# Editing a minibinder against an Acidianus HEPN domain-containing protein

Target, a HEPN domain-containing protein from Acidianus: MMLIRTSAEIYLEEADEFLNKGDLVDACEKYYKAARESIILLAYKYNIHGDNIEDIVTKLAEILGDNIISYWAGASLLYTARKELDAELIKMYRQDVVELVNLANEKFNS

Starting minibinder: MTKKERAKELGEIAFERAWESFLAGNGKIFDDEDNDYFSSPEEAYKFLKRELELLLEKAEKLQ

Predicted structure:
């Protein structure tokens, strides 16, 4: 149950708007922002600190399971390969971002 | 090119670009709002390689 919209959810909605308009590079950038924000929210919830986002992801995986790294890999690909992706591929990797956003929402509101 | 083959290729491209960025000394694989540098080349490679392995695993499940 969601009581408060997170910044991660807002970025995800914005990314979906870019995707629907065919602004594929902008969509990928916003999907990555949604994923990054989800990691930051989870780190805040669990009082985790790190030298970089990847260190934080590694620590979160120790608590929440290795799927965190798999989801992050998809989000990272969206950013790194953003100029190579078509809409079909973006939608496929979008699912990893959704998993992170949903997880952050569940843990932040629980 | 099949969806599976494209996904594997994209995983390799993402890995290469991130690793090349690290080696070039620009250090920032992504936008720099905070410190995005790894503490060592060995840790950076290990993390990026694990990401690649997971991306390839997911690609194998595609038609």
């Amino acid at each position: 149950m969601m009581l408060i919209r997170t910044s991660a959810e807002i970025y995800l909605e914005e990314a979906d708007e870019f995707l629907n308009k065919g602004d594929l590079v902008d969509a990928c950038e916003k999907y990555y922002k949604a994923a990054r924000e989800s990691i930051i929210l989870l780190a805040y919830k669990y009082n985790i600190h790190g030298d970089n986002i990847e260190d934080i992801v590694t620590k979160l995986a120790e608590i929440l399971g290795d799927n965190i790294i798999s989801y992050w890999a998809g989000a990272s690909l969206l950013y790194t390969a953003r100029k190579e992706l078509d809409a079909e591929l973006i939608k496929m990797y979008r699912q990893d971002v959704v998993e992170l956003v949903n997880l952050a929402n569940e843990k932040f509101n629980s | 090119m099949t969806k599976k083959e494209r996904a594997k290729e994209l995983g390799e491209i993402a890995f290469e670009r991130a690793w090349e960025s690290f080696l070039a000394g620009n250090g920032k694989i992504f936008d720099d709002e905070d410190n995005d540098y790894f503490s060592s080349p060995e840790e950076a490679y290990k993390f990026l390689k694990r990401e690649l392995e997971l991306l390839l695993e997911k690609a194998e499940k595609l038609q």

All structures and binding effects here are computed, with a model's score of the interface standing in for measurement.

## Candidate 1

Arg50Asn with Leu62Val is predicted to diminish binding sharply. In the starting design, which serves as the reference, binder Arg50 forms a salt bridge with target Asp66 and lies against Ile69, while Leu62 touches target Met92. Both replacements are shorter, and asparagine has no charge to offer Asp66. The model cannot place the edited binder reliably.

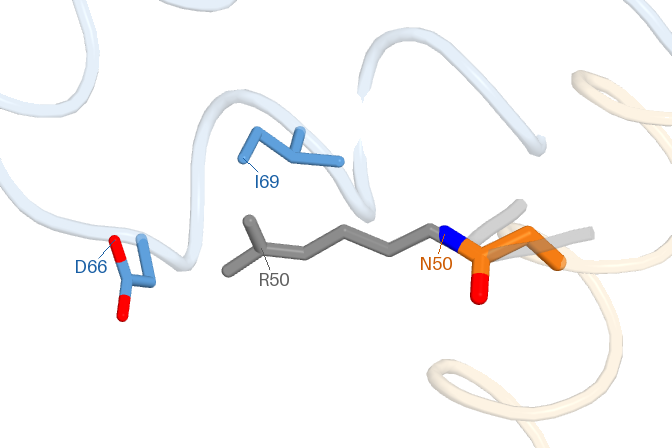
Arg50Asn near target Asp66 and Ile69, with the old side chain gray, the new one orange and target residues blue. Dashes in these pictures mark polar contacts in a single prediction; the description keeps to bonds found in a majority of the models.

## Candidate 2

Ala7Leu and Leu10Glu together give a large predicted loss. Binder Ala7 only grazes target Met92 and Tyr93, and Leu10 rests against target Leu85 and Leu89. No dependable complex emerges. A carboxylate among leucines could be costly, as could extra bulk at position 7.

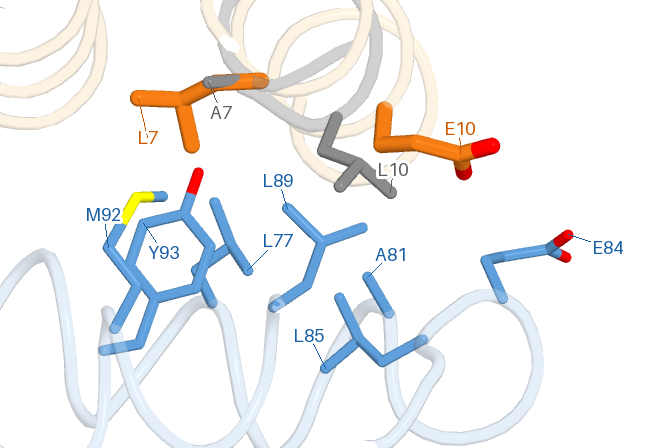
Leu10Glu and Ala7Leu overlaid on the earlier pose, near target Leu85, Leu89, Met92 and Tyr93.

## Candidate 3

Leu10Ala with Ala14Ser outperforms the reference in silico. Binder position 10 trades target Leu85 and Leu89 for Leu77, while Ser14 keeps alanine's contacts with target Leu77 and Thr80 and brings a hydroxyl. Elsewhere, binder Arg6 gains a salt bridge to target Glu88, and binder Ile13 meets target Glu84. The first helix may be settling differently against the target. Both edits carry forward into the new reference.

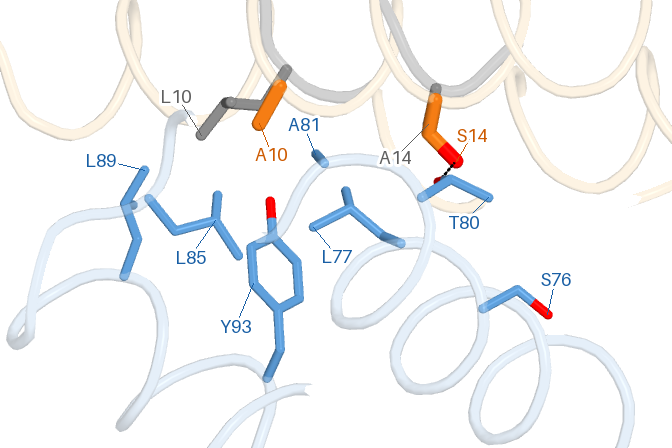
Leu10Ala and Ala14Ser beside target Leu77, Thr80, Leu85 and Leu89.

## Candidate 4

The combination of Ser14Gln, Arg17Lys and Leu55Trp is far inferior by the score. Binder Ser14 and Leu55 both touch target Leu77, with Leu55 also against Ala73, and Arg17 pairs with target Glu84. Lysine keeps the charge, but the other edits add bulk around the same leucine. Crowding is plausible, though the binder's placement is too uncertain to show it.

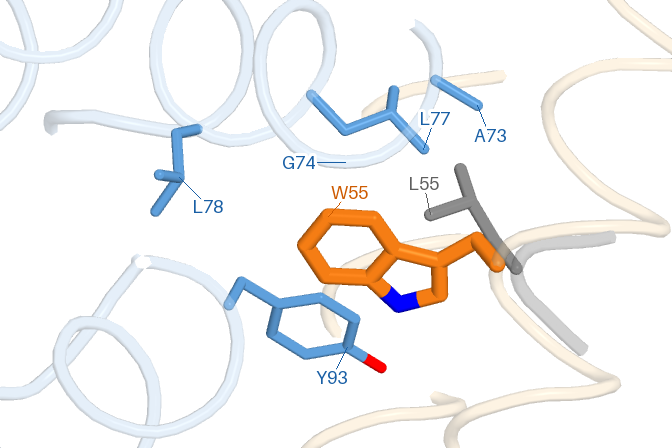
Leu55Trp near target Ala73, Gly74, Leu77 and Tyr93.

## Candidate 5

Asp32Ala, Phe38Leu and Lys58Ile are predicted to be severely damaging as a set. In the reference, binder Asp32 pairs with target Arg36, and Phe38 leans on target Glu54. Binder Lys58 hydrogen-bonds to the backbone and side chain of target Ser70 and forms a salt bridge with Asp96. Alanine and isoleucine cannot supply these polar interactions, which may be why no convincing binding mode is found.

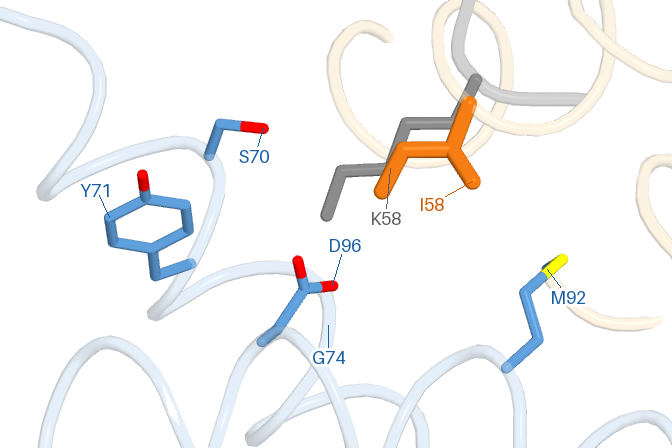
Lys58Ile overlaid on the earlier pose, near target Ser70, Met92 and Asp96.

## Candidate 6

With Lys3Ala, Arg6Met and Arg17Met, the design underperforms badly in silico. Binder Lys3 lies against target Glu88 and Met92, Arg6 pairs with target Asp86 and Glu88, and Arg17 pairs with target Glu84. The edits strip positive charge from a helix facing an acidic stretch, a likely reason the model no longer settles on a complex.

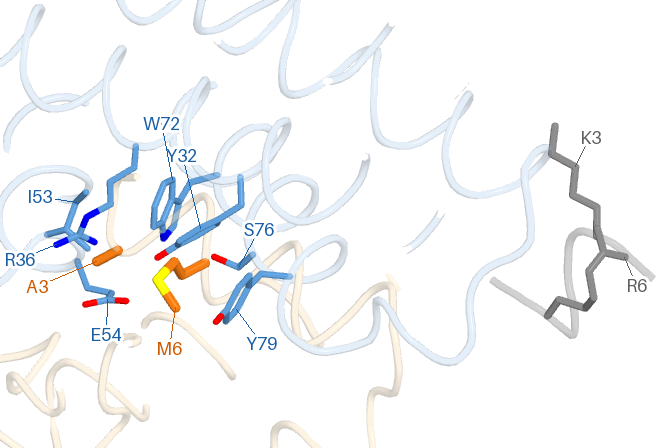
Arg6Met and Lys3Ala overlaid on the earlier pose, with target Tyr32, Arg36, Glu54 and Trp72 among the residues drawn.

## Candidate 7

Tyr37Lys, Leu54Ala and Glu57Lys are together predicted to boost binding. The edited binder residues themselves touch less: position 37 loses a backbone hydrogen bond to target Asn52, position 54 keeps target Ser70 but leaves Ile69, and position 57 has no persistent partner before or after.

The new contacts arise elsewhere. Binder Phe30 reaches target Thr80, Phe47 meets target Val57, and Glu51 hydrogen-bonds to target Trp72, although binder Asp36 leaves target Asn52. A smaller residue 54 may let the second helix seat better, and added positive charge may suit the acidic surface, but neither effect is isolated. This design becomes the reference, with all three edits.

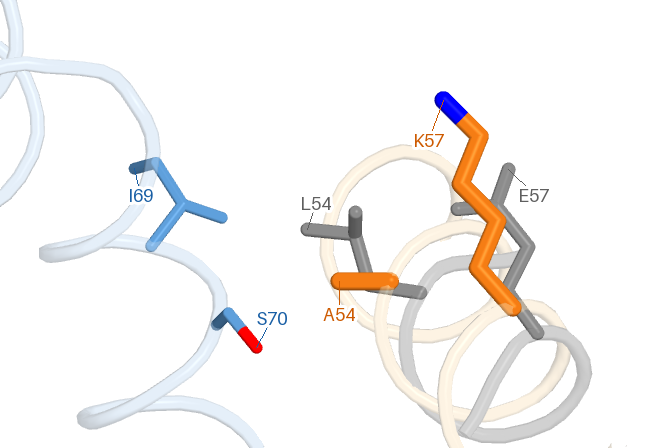
Leu54Ala and Glu57Lys near target Ile69 and Ser70.

## Candidate 8

A large predicted loss follows Arg6Lys with Ser14Ala. Binder Lys6 keeps the salt bridge to target Asp86 but not the one to Glu88. Ala14 still touches target Leu77 but cannot make the hydrogen bond to Thr80 that Ser14 forms in this reference. In the binder's loop, Ile29, Asp32 and Asn35 also lose contacts with target Glu54, Arg36 and Asn52, respectively, so the cost may be spread widely.

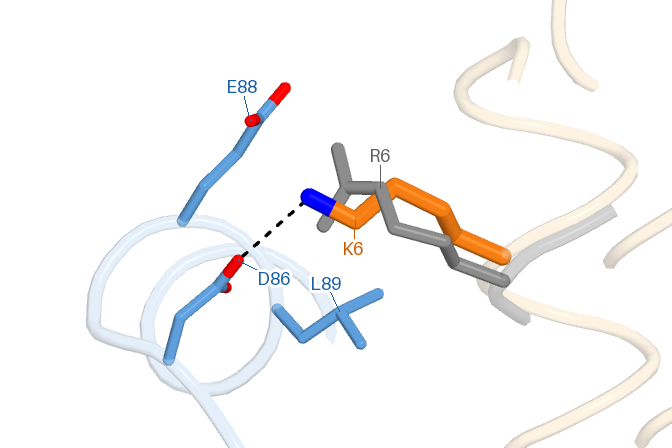
Arg6Lys beside target Asp86, Glu88 and Leu89.

## Candidate 9

Arg6Leu, Ile29Val and Lys58Arg leave the design much inferior by the score. Leucine cannot pair with target Asp86 and Glu88, and valine has less reach toward target Glu54. Arginine preserves the charge at binder position 58, but its broad tip may fit poorly between target Ser70 and Asp96. These remain guesses, since the modelled arrangement is unreliable.

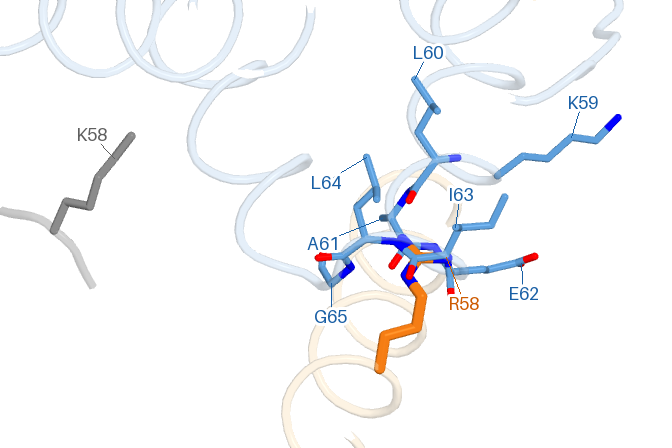
Lys58Arg overlaid on the earlier pose, with target Lys59 through Gly65 drawn.

## Candidate 10

Arg6Lys, Asp34Pro and Leu55Asn are predicted to diminish binding greatly. The binder moves to a different position, where none of the edited residues holds a lasting contact. Its salt bridges to target Asp86 and Glu88 go, as do its contacts from position 55 to target Ala73 and Leu77. Polar asparagine probably suits that hydrophobic patch poorly, and proline may distort the loop, where Asp34 only brushed target Arg36.

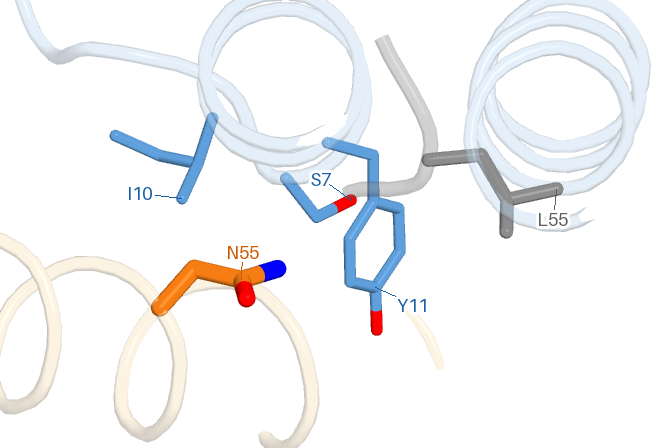
Leu55Asn with the old binder overlaid on the new pose, near target Ser7, Ile10 and Tyr11.

## Candidate 11

Ser14Asp paired with Asn35Gln underperforms by a wide margin in silico. Binder Asn35 nestles against target Asn52 and Ile53, hydrogen-bonding to the Ile53 backbone and to Glu54. Glutamine's extra carbon could put its amide out of register, while Asp14 would bring a charge next to target Leu77. The model offers no trustworthy structure to distinguish these possibilities.

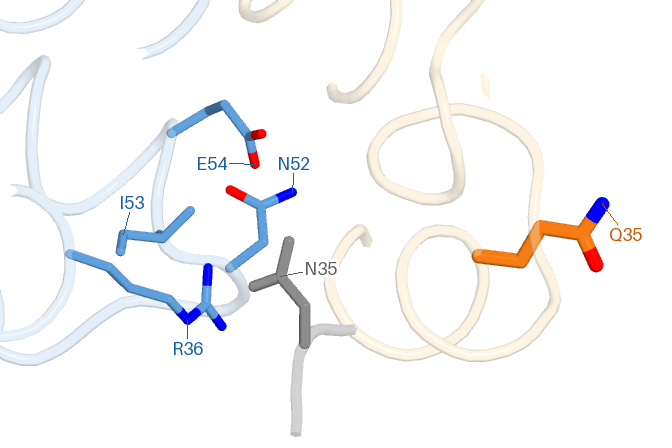
Asn35Gln overlaid on the earlier pose, near target Arg36, Asn52, Ile53 and Glu54.

## Candidate 12

Ser14Trp, Phe30His and Phe38Ala bring a steep predicted loss. Binder Trp14 retains target Leu77 and the Thr80 hydrogen bond, and adds Ser76. However, where binder Phe30 spans target Tyr32, Ser76, Tyr79 and Thr80, the smaller, more polar histidine keeps only Tyr32. Binder Ala38 leaves target Glu54, and Asn35 loses its hydrogen bonds. New contacts from binder Asp36 and Lys37 to target Asn52 and Asp51 apparently do not compensate.

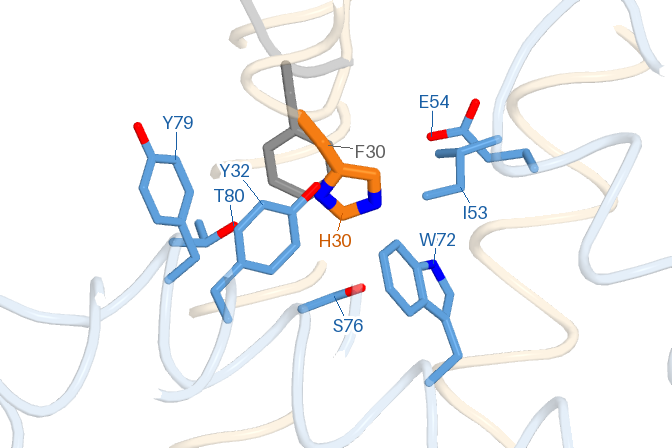
Phe30His near target Tyr32, Ser76, Tyr79 and Thr80.

## Candidate 13

Asn35Glu with Leu55Met is inferior by the score. Binder Met55 keeps target Ala73 and Leu77 and extends to Gly74 and Tyr93. Glu35, which has no side-chain amide to donate hydrogen bonds, abandons target Asn52, Ile53 and Glu54 and merely skims Arg36. Binder Phe47 also loses target Val57 and Trp72. These losses seem to outweigh methionine's reach and the contacts gained elsewhere.

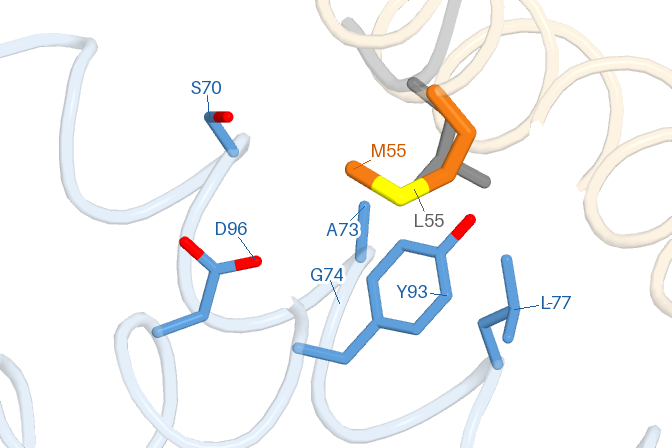
Leu55Met beside target Ala73, Gly74, Leu77 and Tyr93.

## Candidate 14

Gly11Met and Ile29Val are predicted to be damaging together. Binder Met11 makes fuller contact with target Leu77 than glycine does, but Val29 only grazes target Glu54, which isoleucine sits against. Binder Asn35 again loses its hydrogen bonds to target Ile53 and Glu54, suggesting that the loop is sensitive to edits elsewhere.

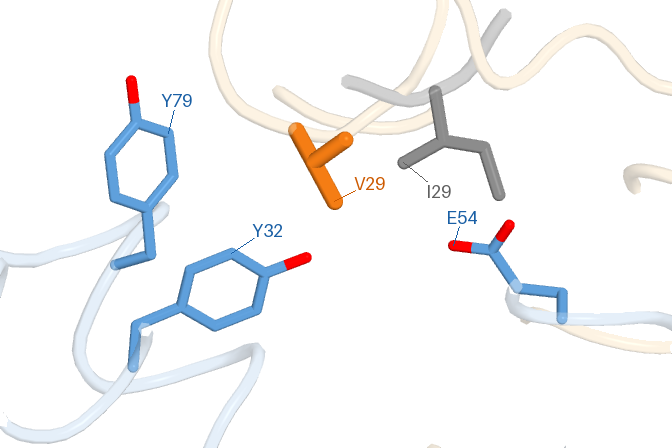
Ile29Val with the old binder overlaid on the new pose, near target Tyr32, Glu54 and Tyr79.

## Candidate 15

Phe30Tyr, Glu51Ser and Lys58Ile underperform heavily in silico. Binder Glu51 hydrogen-bonds to target Trp72 and Ser76, and serine is probably too short to do the same. Isoleucine forfeits lysine's links to target Ser70 and Asp96, while tyrosine adds a hydroxyl to a well-surrounded ring. With no credible docked structure, the share of each edit is unknown.

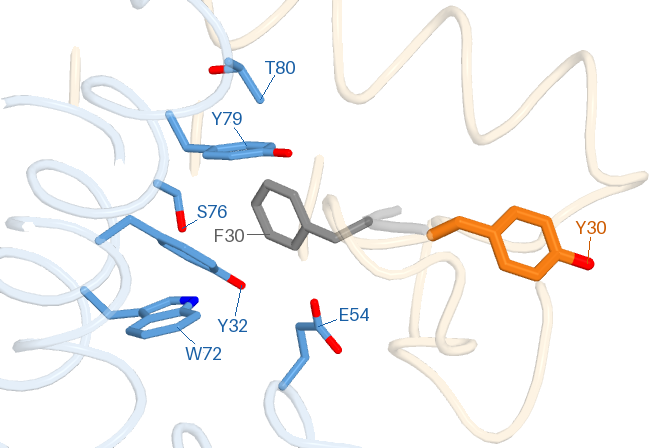
Phe30Tyr overlaid on the earlier pose, near target Tyr32, Ser76, Tyr79 and Thr80.

## Candidate 16

Arg6Lys, Arg17Asn and Asp36Ala are predicted to be tolerated, scoring about level with the reference. Binder Lys6 pairs with target Asp86 and touches Leu89, though both it and Lys3 lack the former salt bridges to target Glu88. Asn17 exchanges the salt bridge to target Glu84 for a hydrogen bond to the Thr80 backbone, and Ala36 still meets target Asp51. Lysine at position 6 is therefore unlikely to explain candidates 8 and 10 alone. The edits are not kept.

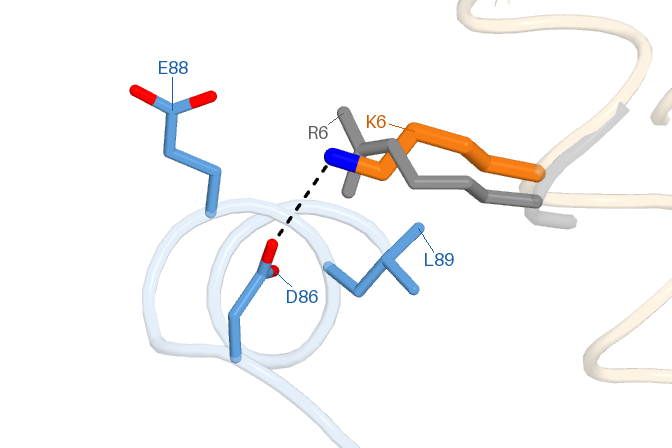
Arg6Lys near target Asp86, Glu88 and Leu89.

## Candidate 17

Ala7Trp with Arg50Ser is predicted to diminish binding drastically. Binder Ala7 sits at the edge of contact with target Leu89, Met92 and Tyr93, where an indole may not fit. Serine gives up Arg50's salt bridge to target Asp66. As in candidates 1 and 2, which also shorten residue 50 or enlarge residue 7, the model finds no secure placement.

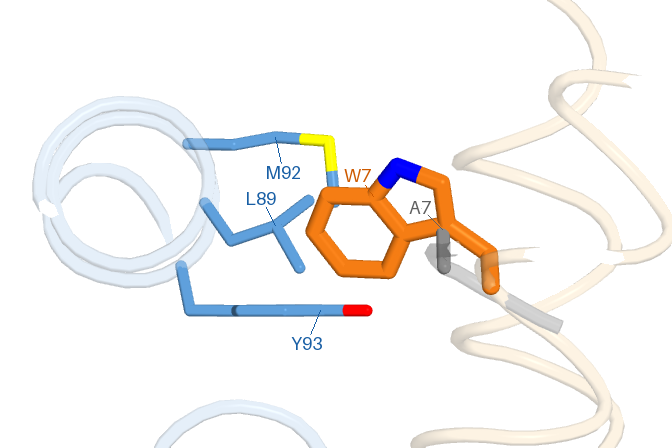
Ala7Trp overlaid on the earlier pose, near target Leu89, Met92 and Tyr93.

## Candidate 18

Ala10Phe, Asp34Trp and Phe38Ile are roughly neutral by the score. Binder Phe10 extends from target Leu77 to Ala81, Glu84, Leu85 and Leu89. Trp34 finds target Ile40, Ile53 and Ile56, and Ile38 maintains contact with target Glu54. The contacts do not explain why this extra hydrophobic coverage brings no predicted gain. The reference is unchanged.

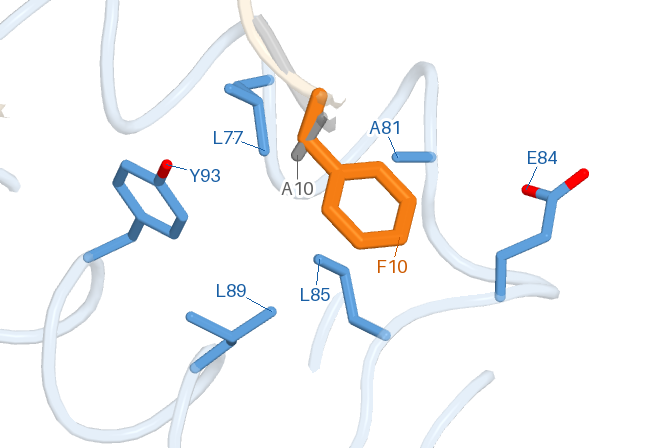
Ala10Phe among target Leu77, Ala81, Glu84, Leu85 and Leu89.

## Candidate 19

Phe30Trp, Phe47Leu and Leu62Trp produce a large predicted loss. In the reference, binder Phe47 lies against target Glu54, Val57 and Trp72, Phe30 sits by target Tyr32 and Tyr79, and Leu62 meets target Met92. After editing, the binder is displaced and none of these positions keeps a regular partner. All remain hydrophobic, so altered size and shape are the likelier cause.

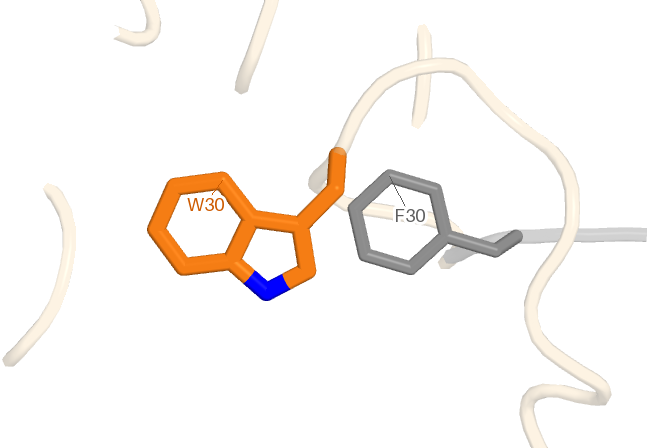
Phe30Trp with the old binder overlaid on the new pose, with no target residue close enough to draw.

## The final design

Candidate 7 is the best design overall. It carries Leu10Ala, Ala14Ser, Tyr37Lys, Leu54Ala and Glu57Lys, outperforms the start in silico and has a confidently modelled interface.

Final sequence: MTKKERAKEAGEISFERAWESFLAGNGKIFDDEDNDKFSSPEEAYKFLKRELEALLKKAEKLQ

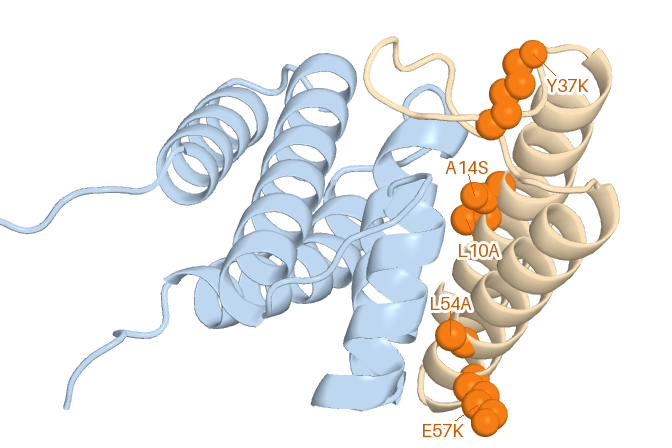
The final complex, with the target pale blue, the binder pale orange and side chains that differ from the start as orange spheres.

## What this target wants from a binder

Every candidate combines edits, so preferences at single positions are inferences.

On the binder's first helix, the predictions favor positive residues facing target Asp86 and Glu88, here Lys3 and Arg6. Position 17 can pair with target Glu84 or hydrogen-bond to Thr80. Serine suits position 14, beside target Leu77 and Thr80, and position 7 seems best kept small. Position 10 accepts alanine or phenylalanine.

In the binder's loop, they favor Phe30 against target Tyr32, Ser76, Tyr79 and Thr80, Asp32 opposite target Arg36, and Ile29 against target Glu54. Asn35 supplies hydrogen bonds to target Ile53 and Glu54, and designs that lose them consistently score lower.

On the binder's second helix, they favor aromatic Phe47 at target Val57 and Trp72, Arg50 at target Asp66, and Glu51 at target Trp72 and Ser76. A small residue 54, hydrophobic Leu55 at target Ala73 and Leu77, and Lys58 linking target Ser70 and Asp96 complete this face.

The predictions argue against stripping these charges, putting acidic residues beside the target's leucines, or resizing the binder's phenylalanines at positions 30 and 47. Added bulk brings no predicted gain here, even when it touches more of the target.